Interviewer: How does a small helical binder settle against a surface where greasy side chains lie right beside lysines? It has to cover the hydrophobic parts without leaving charges stranded. The target is a bacterial polymerase beta nucleotidyltransferase domain-containing protein.

Target sequence: MPCKALGIFIMNTLFIDSNIQKEINQALSNKAKFVYLFGSALTPYFNENSDLDVGVYLHRKLDFRQKLQLKFDLEDRLNLPYEIDLVLLDSADPIIAMQILANGKLIYCSDLLTHLNYKIRMLSIYLDFKKDRKIIEDAIGKGSVYA

Starting minibinder: DDDEEEEEEEEEEEEATLLILEAIDIAISLLDAIDNKSSLPVLSKKVDKLVAALAEIEKMGGKNEQLEAIRKKLEAVADLYDEAQQ

The two are predicted to dock like this:
């Protein structure tokens, strides 16, 4: 139900089987507050050799081993030809998070307020980052440091 | 006794939440378009949508500090467009 509440979807077309989307949602529904698909699954270049890029905000923070176990559990349960690349949104780099929010597709949401607050928090952090980056870029105008 | 009054307030809060979500999505889309150096017509349309969404949020007034803080964040995104034109 929450996935249908978002009416802005023309630019976020999925190129995967709808059954795969349903299986991902079923596997994550009692573990995640919201789930995004991103990357090549949203492009016409998606194929059987592509990774399936999944961004998740979980009820609980996971360490590296727990994340790896979740990835393997998902791959085994879903029996997909794709390797799953899993991004934990609660600990993701804000630049990556903003790319997922801007270009990904929300496929599951059980907690509207957490989703809203996450977007607000990432927007705020990203704006602060751009202010700090502008200071660095003005200094770099004399000699590129990171290009 | 007062069920209609409480129900109406709850509906207004849900409507405000949905308006804010829509505005945030527009702002995020605008930031992405700026970072990818999209054409001025594309950026201008996104700014127009953001300004319209801000106007809808403004109609809710200054009901709380969280809404005002969100409005300021959204305005900061629009200001990035003005800077990109210079």
């Amino acid at each position: 139900m929450p996935c249908k509440a978002l009416g802005i979807f023309i630019m976020n077309t999925l190129f995967i089987d709808s059954n795969i989307q349903k299986e991902i949602n079923q596997a994550l529904s009692n573990k995640a507050k919201f789930v995004y698909l991103f990357g090549s699954a949203l492009t016409p270049y998606f194929n059987e050799n592509s990774d399936l890029d999944v961004g998740v905000y979980l009820h609980r923070k996971l360490d590296f081993r727990q994340k790896l176990q979740l990835k393997f559990d998902l791959e085994d349960r879903l029996n997909l030809p794709y390797e799953i690349d899993l991004v934990l949104l609660d600990s993701a780099d804000p630049i990556i998070a903003m790319q997922i929010l801007a270009n990904g597709k929300l496929i599951y949401c059980s907690d509207l307020l957490t989703h809203l607050n996450y977007k607000i928090r990432m927007l705020s952090i990203y704006l602060d980052f751009k202010k700090d980056r502008k200071i660095i870029e003005d200094a770099i105008g004399k000699g590129s440091v990171y290009a | 006794d007062d069920d209609e009054e409480e129900e109406e307030e709850e509906e207004e809060e849900e409507e405000a939440t949905l308006l804010i979500l829509e505005a945030i999505d527009i702002a995020i889309s605008l930031l992405d378009a700026i970072d990818n150096k999209s054409s001025l017509p594309v950026l201008s349309k996104k700014v127009d949508k953001l300004v319209a969404a801000l106007a809808e949020i403004e109609k809710m007034g200054g009901k709380n500090e969280q809404l005002e803080a969100i409005r300021k964040k959204l305005e900061a995104v629009a200001d990035l467009y003005d800077e990109a034109q210079q």

Designer: The site is helical, and the binder meets it with its first and third helices. Every structure and outcome here is a model prediction, so experiments might tell a different story.

Interviewer: The first candidate combines Asp35 to Asn with Lys73 to Arg. The binder's Asp35 hydrogen-bonds to target Tyr126 and forms a salt bridge with Lys130, while its Lys73 lies against target Ile120 and Ser124. Keep or toss, binding-wise?

Designer: Toss; predicted binding worsens sharply, and no reliable pose emerges. Asn gives up a negative charge and Arg brings a broader tip, but this pair cannot tell us which matters.

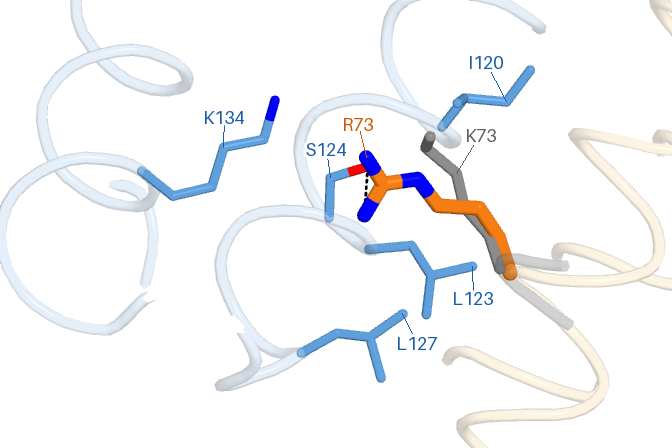
Lys73 to Arg near target Ile120, Ser124 and Leu127, with the old side chain gray, the new one orange and target residues blue. Here and below, any dashes link polar atoms that lie close in one sampled model; some don't hold up in repeat predictions, and the text doesn't count them.

Interviewer: Binder Leu80, on the third helix, rests against target Lys130. Does Leu80 to Glu sacrifice binding strength?

Designer: Yes, a great deal of predicted strength is sacrificed, and the placement becomes uncertain. Glu beside Lys sounds attractive, but lysine also has a long hydrocarbon stem, which leucine probably suits better.

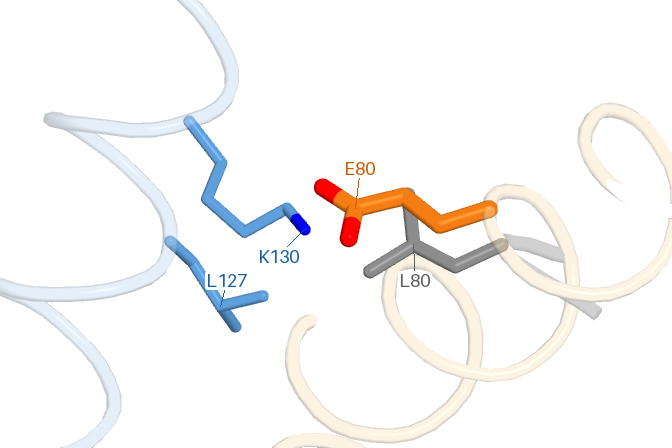
Leu80 to Glu, with target Leu127 and Lys130.

Interviewer: Binder Leu74 only grazes target Leu123. Describe the change in predicted affinity from Leu74 to Gln.

Designer: Predicted affinity falls steeply, with no dependable pose. So faint a contact hardly explains that. Perhaps the leucine helps hold the binder's own helices together, a job a polar amide does poorly.

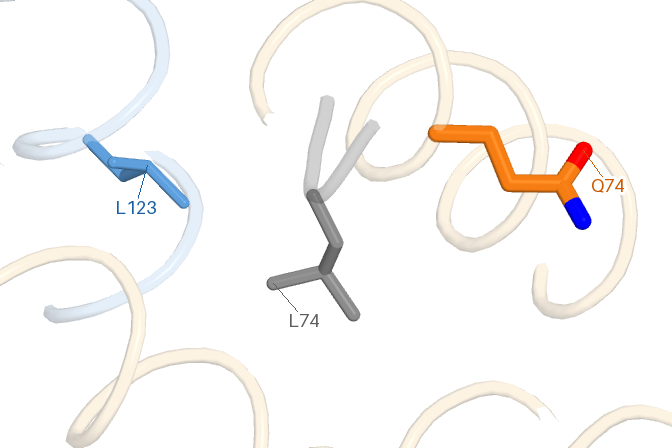
Leu74 to Gln near target Leu123, with the variant overlaid on the earlier pose.

Interviewer: On the first helix, binder Leu31 nestles against target Tyr126 and Leu127. How does Leu31 to Phe stack up against the running best?

Designer: Far behind it in predicted binding, and without a trustworthy arrangement. Both side chains are hydrophobic, so I suspect shape: a rigid ring may not fit where leucine does.

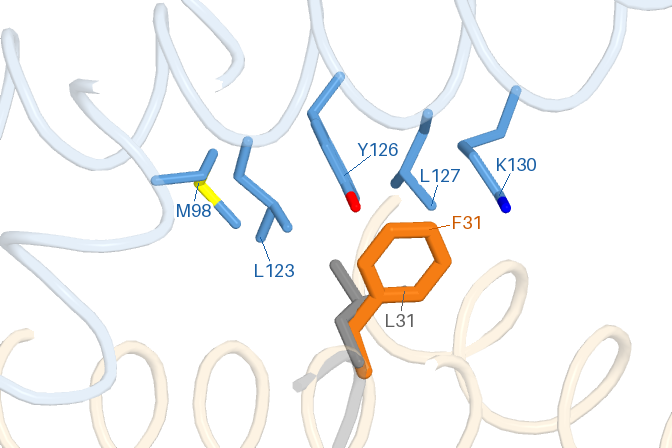
Leu31 to Phe among target Met98, Leu123, Tyr126, Leu127 and Lys130.

Interviewer: Back to binder Lys73, alongside target Ile120 and Ser124. Does the Lys73 to Tyr variant hold on more tightly?

Designer: Seemingly not; its predicted grip loosens greatly, and its position is unresolved. A slender, flexible chain may lie along this surface in a way a ring cannot. Losing the charge could matter too.

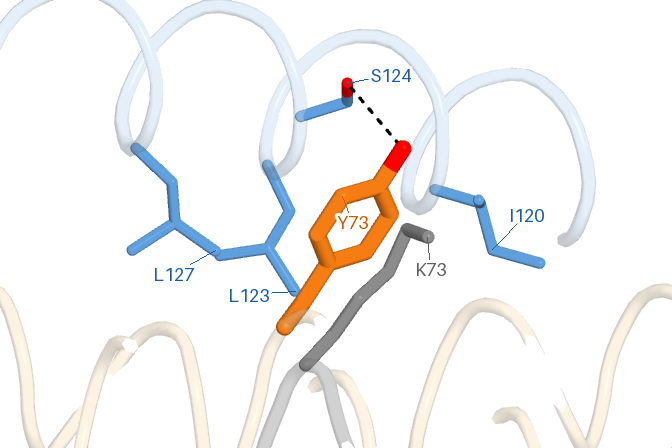
Lys73 to Tyr, with target Ile120, Leu123, Ser124 and Leu127.

Interviewer: Now Asp35 to Asn alone, at the binder's link to target Tyr126 and Lys130. Keep or toss?

Designer: Toss; modelled binding is far worse, with no credible pose. Asn is nearly the same size and can still hydrogen-bond, but cannot form a salt bridge, so the charge looks important. This mutation could account for the first candidate's drop by itself, leaving Arg73 unjudged.

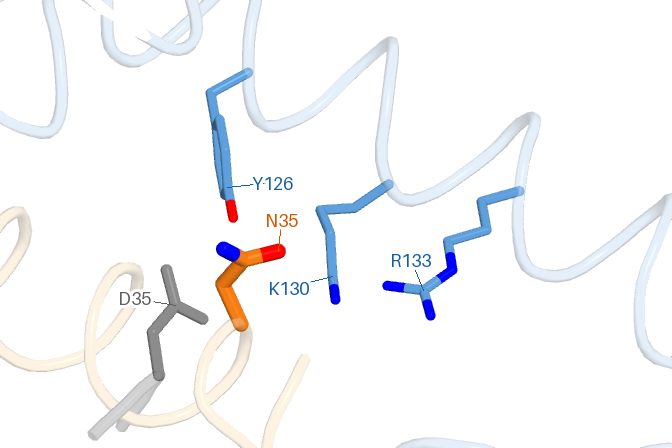
Asp35 to Asn beside target Tyr126, Lys130 and Arg133.

Interviewer: Binder Asp25, also on the first helix, makes a salt bridge with target Lys119. Does Asp25 to Leu sacrifice strength?

Designer: Yes, heavily, by prediction, and the complex cannot be placed with confidence. Leucine offers nothing to the lysine's charged tip, which probably needs a partner here.

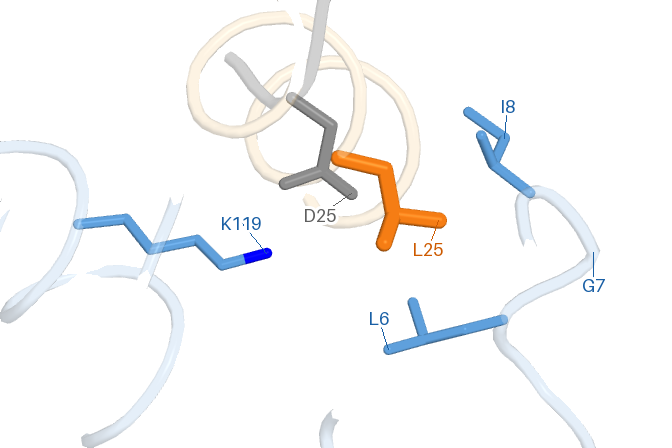
Asp25 to Leu, superimposed on the earlier pose, with target Leu6, Gly7, Ile8 and Lys119.

Interviewer: Take Asp32 to Ser with Ile70 to Phe. Binder Asp32 touches target Ala102, and binder Ile70, on the third helix, touches Ile120. What happens to predicted affinity?

Designer: It falls a long way. Ser32 only brushes Ala102 and Asn103, while Phe70 still meets Ile120. The thinner contact at 32 or the added bulk at 70 could be responsible.

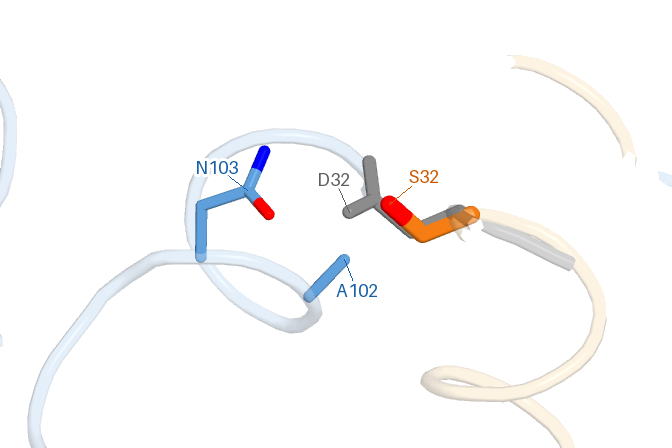
Asp32 to Ser, with target Ala102 and Asn103.

Interviewer: At those same contacts with Ala102 and Ile120, how does Asp32 to Glu plus Ile70 to Val stack up?

Designer: Behind the running best, the prediction says. Both new residues keep their partners, but binder Ile28 loses touch with target Lys119. Lengthening one side chain while shortening the other may disturb the seating, though I cannot separate their effects.

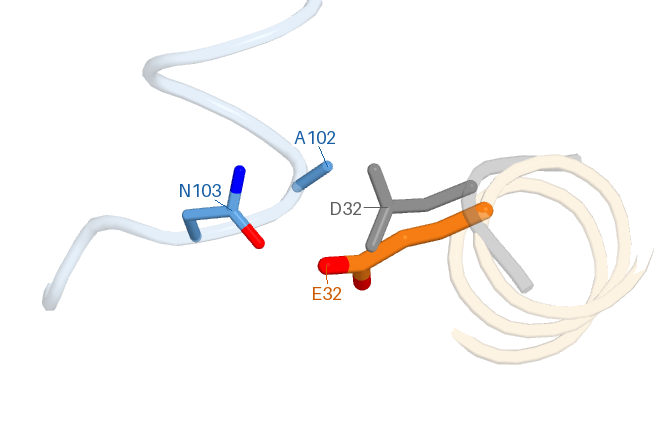
Asp32 to Glu, with target Ala102 and Asn103.

Interviewer: With just Asp32 to His, opposite target Ala102, does the binder hold on more tightly?

Designer: Seemingly not; the computed grip loosens. His32 keeps the Ala102 contact and adds a hydrogen bond to target Asn103, so the contacts don't explain the decline. An extra hydrogen bond need not be a net gain, since both partners must give up water to form it.

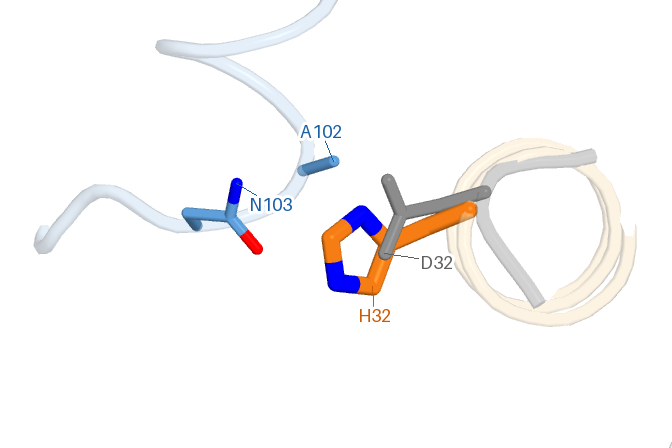
Asp32 to His, with target Ala102 and Asn103.

Interviewer: And Asp32 to Met, again facing Ala102: keep or toss?

Designer: Either. Predicted binding is about the same, so the starting design remains the running best. Met32 reaches target Tyr126 as well as Ala102, but the pose shifts and binder Ile28 parts from Lys119. Gains and losses may cancel, and a negative charge appears dispensable at 32.

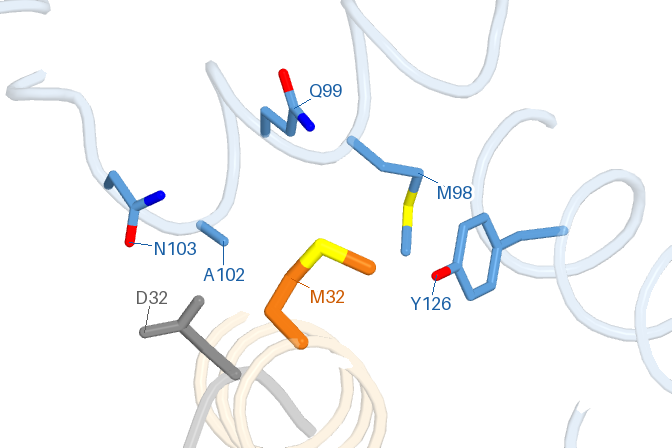
Asp32 to Met, with target Met98, Gln99, Ala102, Asn103 and Tyr126.

Interviewer: Binder Glu22, on the first helix, has no steady target contact, while Asp32 has Ala102. Does Glu22 to Leu with Asp32 to Ser sacrifice strength?

Designer: Yes, the expected loss is large, and no convincing pose appears. Both candidates carrying Ser32 fare badly, which casts suspicion on it, but neither has it alone. Making a probably exposed position greasy could also hurt.

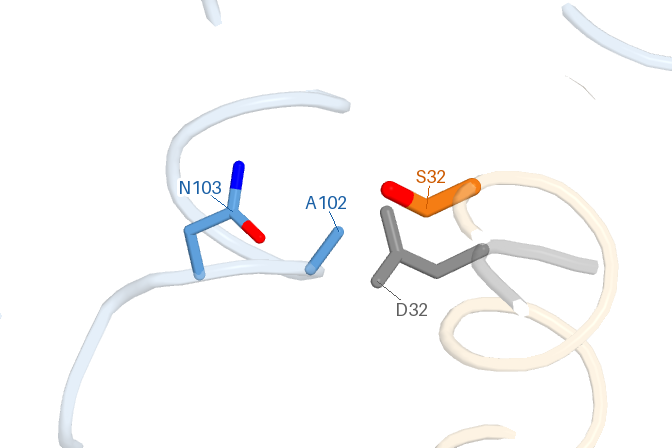
Asp32 to Ser in this candidate, near target Ala102 and Asn103.

Interviewer: Next, Asp32 to Arg and Lys73 to His, replacing the binder residues that meet Ala102 and the Ile120 and Ser124 patch. Describe the predicted change.

Designer: Predicted affinity drops sharply, leaving the binding geometry in doubt. Arg reverses the charge near a lysine-bearing surface, and His puts a ring at 73, as Tyr does. Either could be the cause.

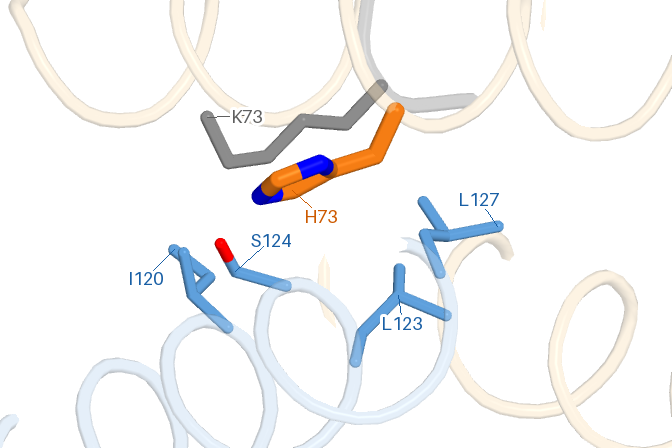
Lys73 to His, with target Ile120, Leu123, Ser124 and Leu127.

Interviewer: Binder Leu21, on the first helix, sits against target Leu112 and Leu116. How does Leu21 to Ser stack up?

Designer: Far ahead in predicted binding, and it becomes the running best. Ser21 exchanges those leucine contacts for hydrogen bonding to target Lys119, including a backbone interaction. Binder Ile24 gains contact with Leu123, and Asp25 now nestles against Lys119 as well as pairing with its charge, although Ile28 loses that lysine. My inference is that the small polar residue gives Lys119 both room and a partner, letting the helix seat better.

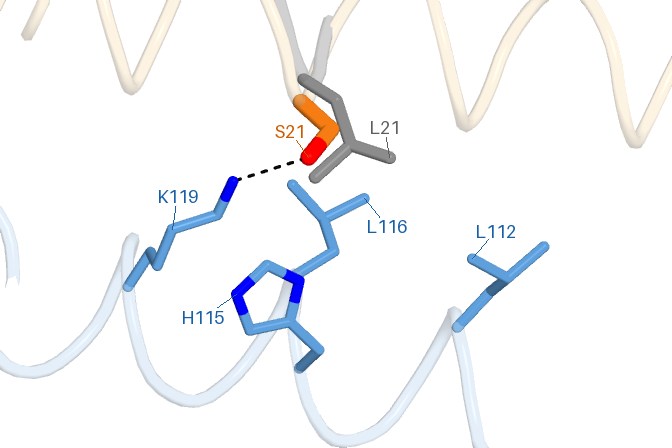
Leu21 to Ser, with target Leu112, His115, Leu116 and Lys119.

Interviewer: With Ser21 carried forward, binder Ile24 touches target Lys119, Ile120 and Leu123. Does Ile24 to Glu hold on more tightly?

Designer: Seemingly not; the modelled grip loosens. The binder adopts a different pose, in which Glu24 has no lasting target contact. Burying a carboxylate among those hydrocarbon groups is probably too costly, even with a lysine nearby.

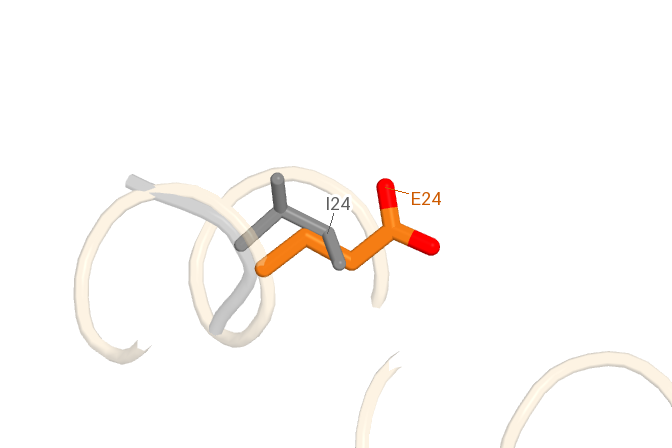
Ile24 to Glu, with the old binder overlaid on the new pose and no target residue near enough to draw.

Interviewer: What about Ile24 to Val, in that same cluster of Lys119, Ile120 and Leu123? Keep or toss?

Designer: Either; computed binding is essentially unaffected, and the running best retains Ile24. Val24 touches only Lys119. Taken with the Glu result, this suggests that staying nonpolar matters more here than reaching every neighbor.

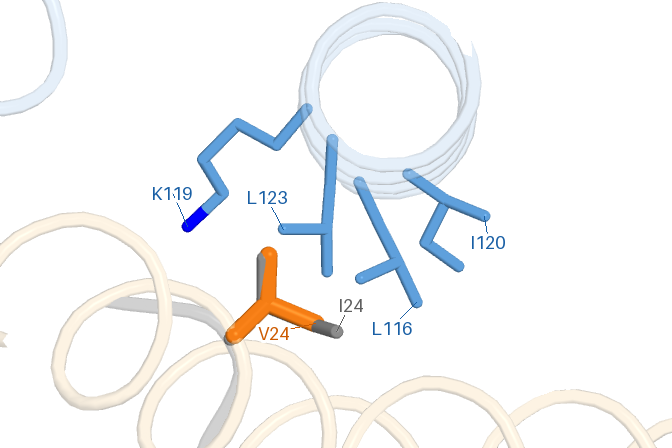
Ile24 to Val, with target Leu116, Lys119, Ile120 and Leu123.

Interviewer: Binder Asp25 both leans on target Lys119 and forms a salt bridge with it. Does Asp25 to Glu sacrifice strength?

Designer: Yes, predicted strength is sacrificed. Glu25 keeps both interactions, so the contacts alone give no explanation. Its extra methylene may make the geometry less comfortable or add flexibility that must be frozen on binding. Alongside the Leu result, that suggests both charge and length count.

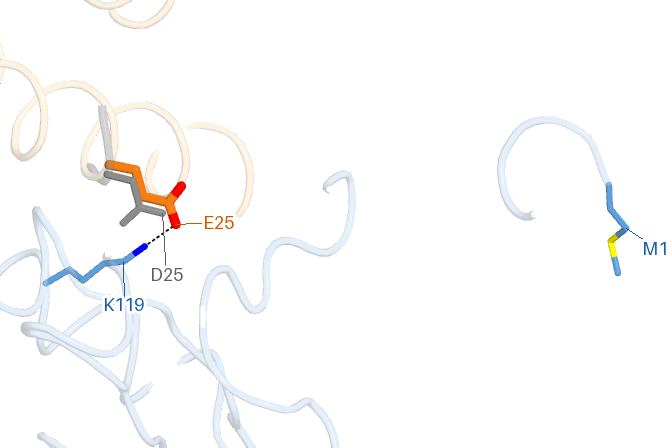
Asp25 to Glu, with target Met1 and Lys119.

Interviewer: Binder Ala27, on the first helix, just skims target Leu123. What does Ala27 to Val do to predicted affinity?

Designer: It falls. Val27 makes fuller contact with Leu123, as does binder Lys73, but Ile24 loses Leu123 and Lys73 loses Ile120. The extra bulk seems to displace its neighbors' contacts, and valine is also less suited to a helix than alanine.

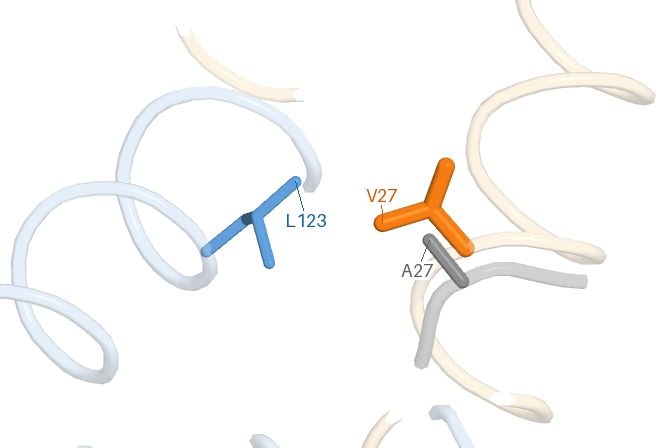
Ala27 to Val beside target Leu123.

Interviewer: Consider Ile24 to Val together with Ala78 to Leu. Binder Ile24 meets target Lys119, Ile120 and Leu123, while Ala78, on the third helix, has no regular target contact. How does this stack up?

Designer: Ahead in predicted binding, so it becomes the running best. Val24 again touches only Lys119, Leu78 makes no steady target contact, and binder Val77 loses Leu127. These contacts don't explain the gain. Since Val24 alone comes out level, Leu78 seems to contribute, by itself or in combination, perhaps by firming up the binder's own fold.

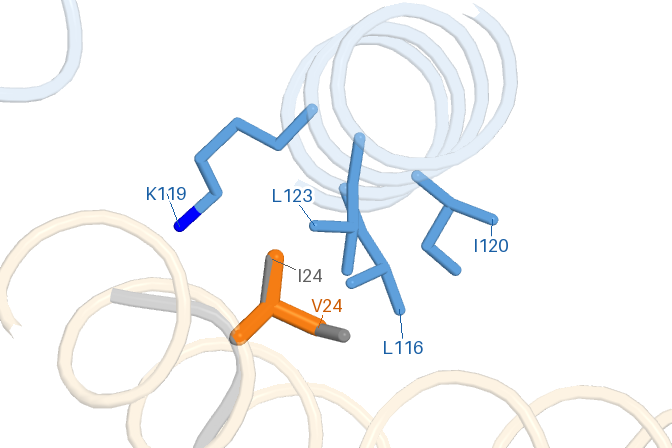
Ile24 to Val in the paired candidate, with target Leu116, Lys119, Ile120 and Leu123.

Interviewer: Which design is best overall?

Designer: That one, carrying Leu21 to Ser, Ile24 to Val and Ala78 to Leu. It is predicted to bind far better than the start, and its interface is modelled with confidence.

Final sequence: DDDEEEEEEEEEEEEATLLISEAVDIAISLLDAIDNKSSLPVLSKKVDKLVAALAEIEKMGGKNEQLEAIRKKLEAVLDLYDEAQQ

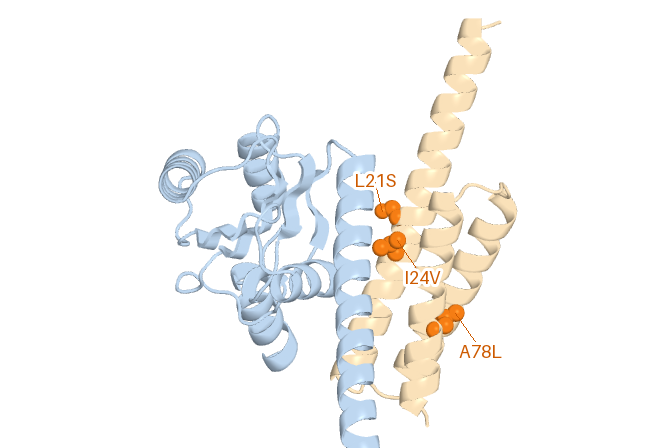
The whole final complex, with the target pale blue, the binder pale orange and side chains that differ from the start as orange spheres.

Interviewer: So what does this target want from a binder?

Designer: The predictions favor precise polar partners for two target lysines. Lys119 is best served by a small hydrogen-bonding Ser21 and a short, acidic Asp25. Lys130 and Tyr126 call for the charged Asp35.

Around these, the favored design supplies mostly aliphatic side chains. Binder Glu14, Thr17, Leu18 and Ile20 cover the target's Leu112 and Leu116 patch, Val24 lies against Lys119, and Ile28 meets Met98, Leu101 and Ala102. Leu31 fits against Tyr126 and Leu127, and Asp32 touches Ala102, where Met does about as well. From the third helix, Ile70 and Lys73 meet Ile120, with Lys73 also hydrogen-bonding to Ser124. Leucines at 74, 78 and 80 are favored despite having no steady target contact in the final model.

The predictions argue against removing the charge at 25 or 35, lengthening Asp25, placing rings at 31, 32 or 73, enlarging Ala27, and putting polar residues at 24, 74 or 80. Here, additional contacts do not by themselves mean tighter predicted binding.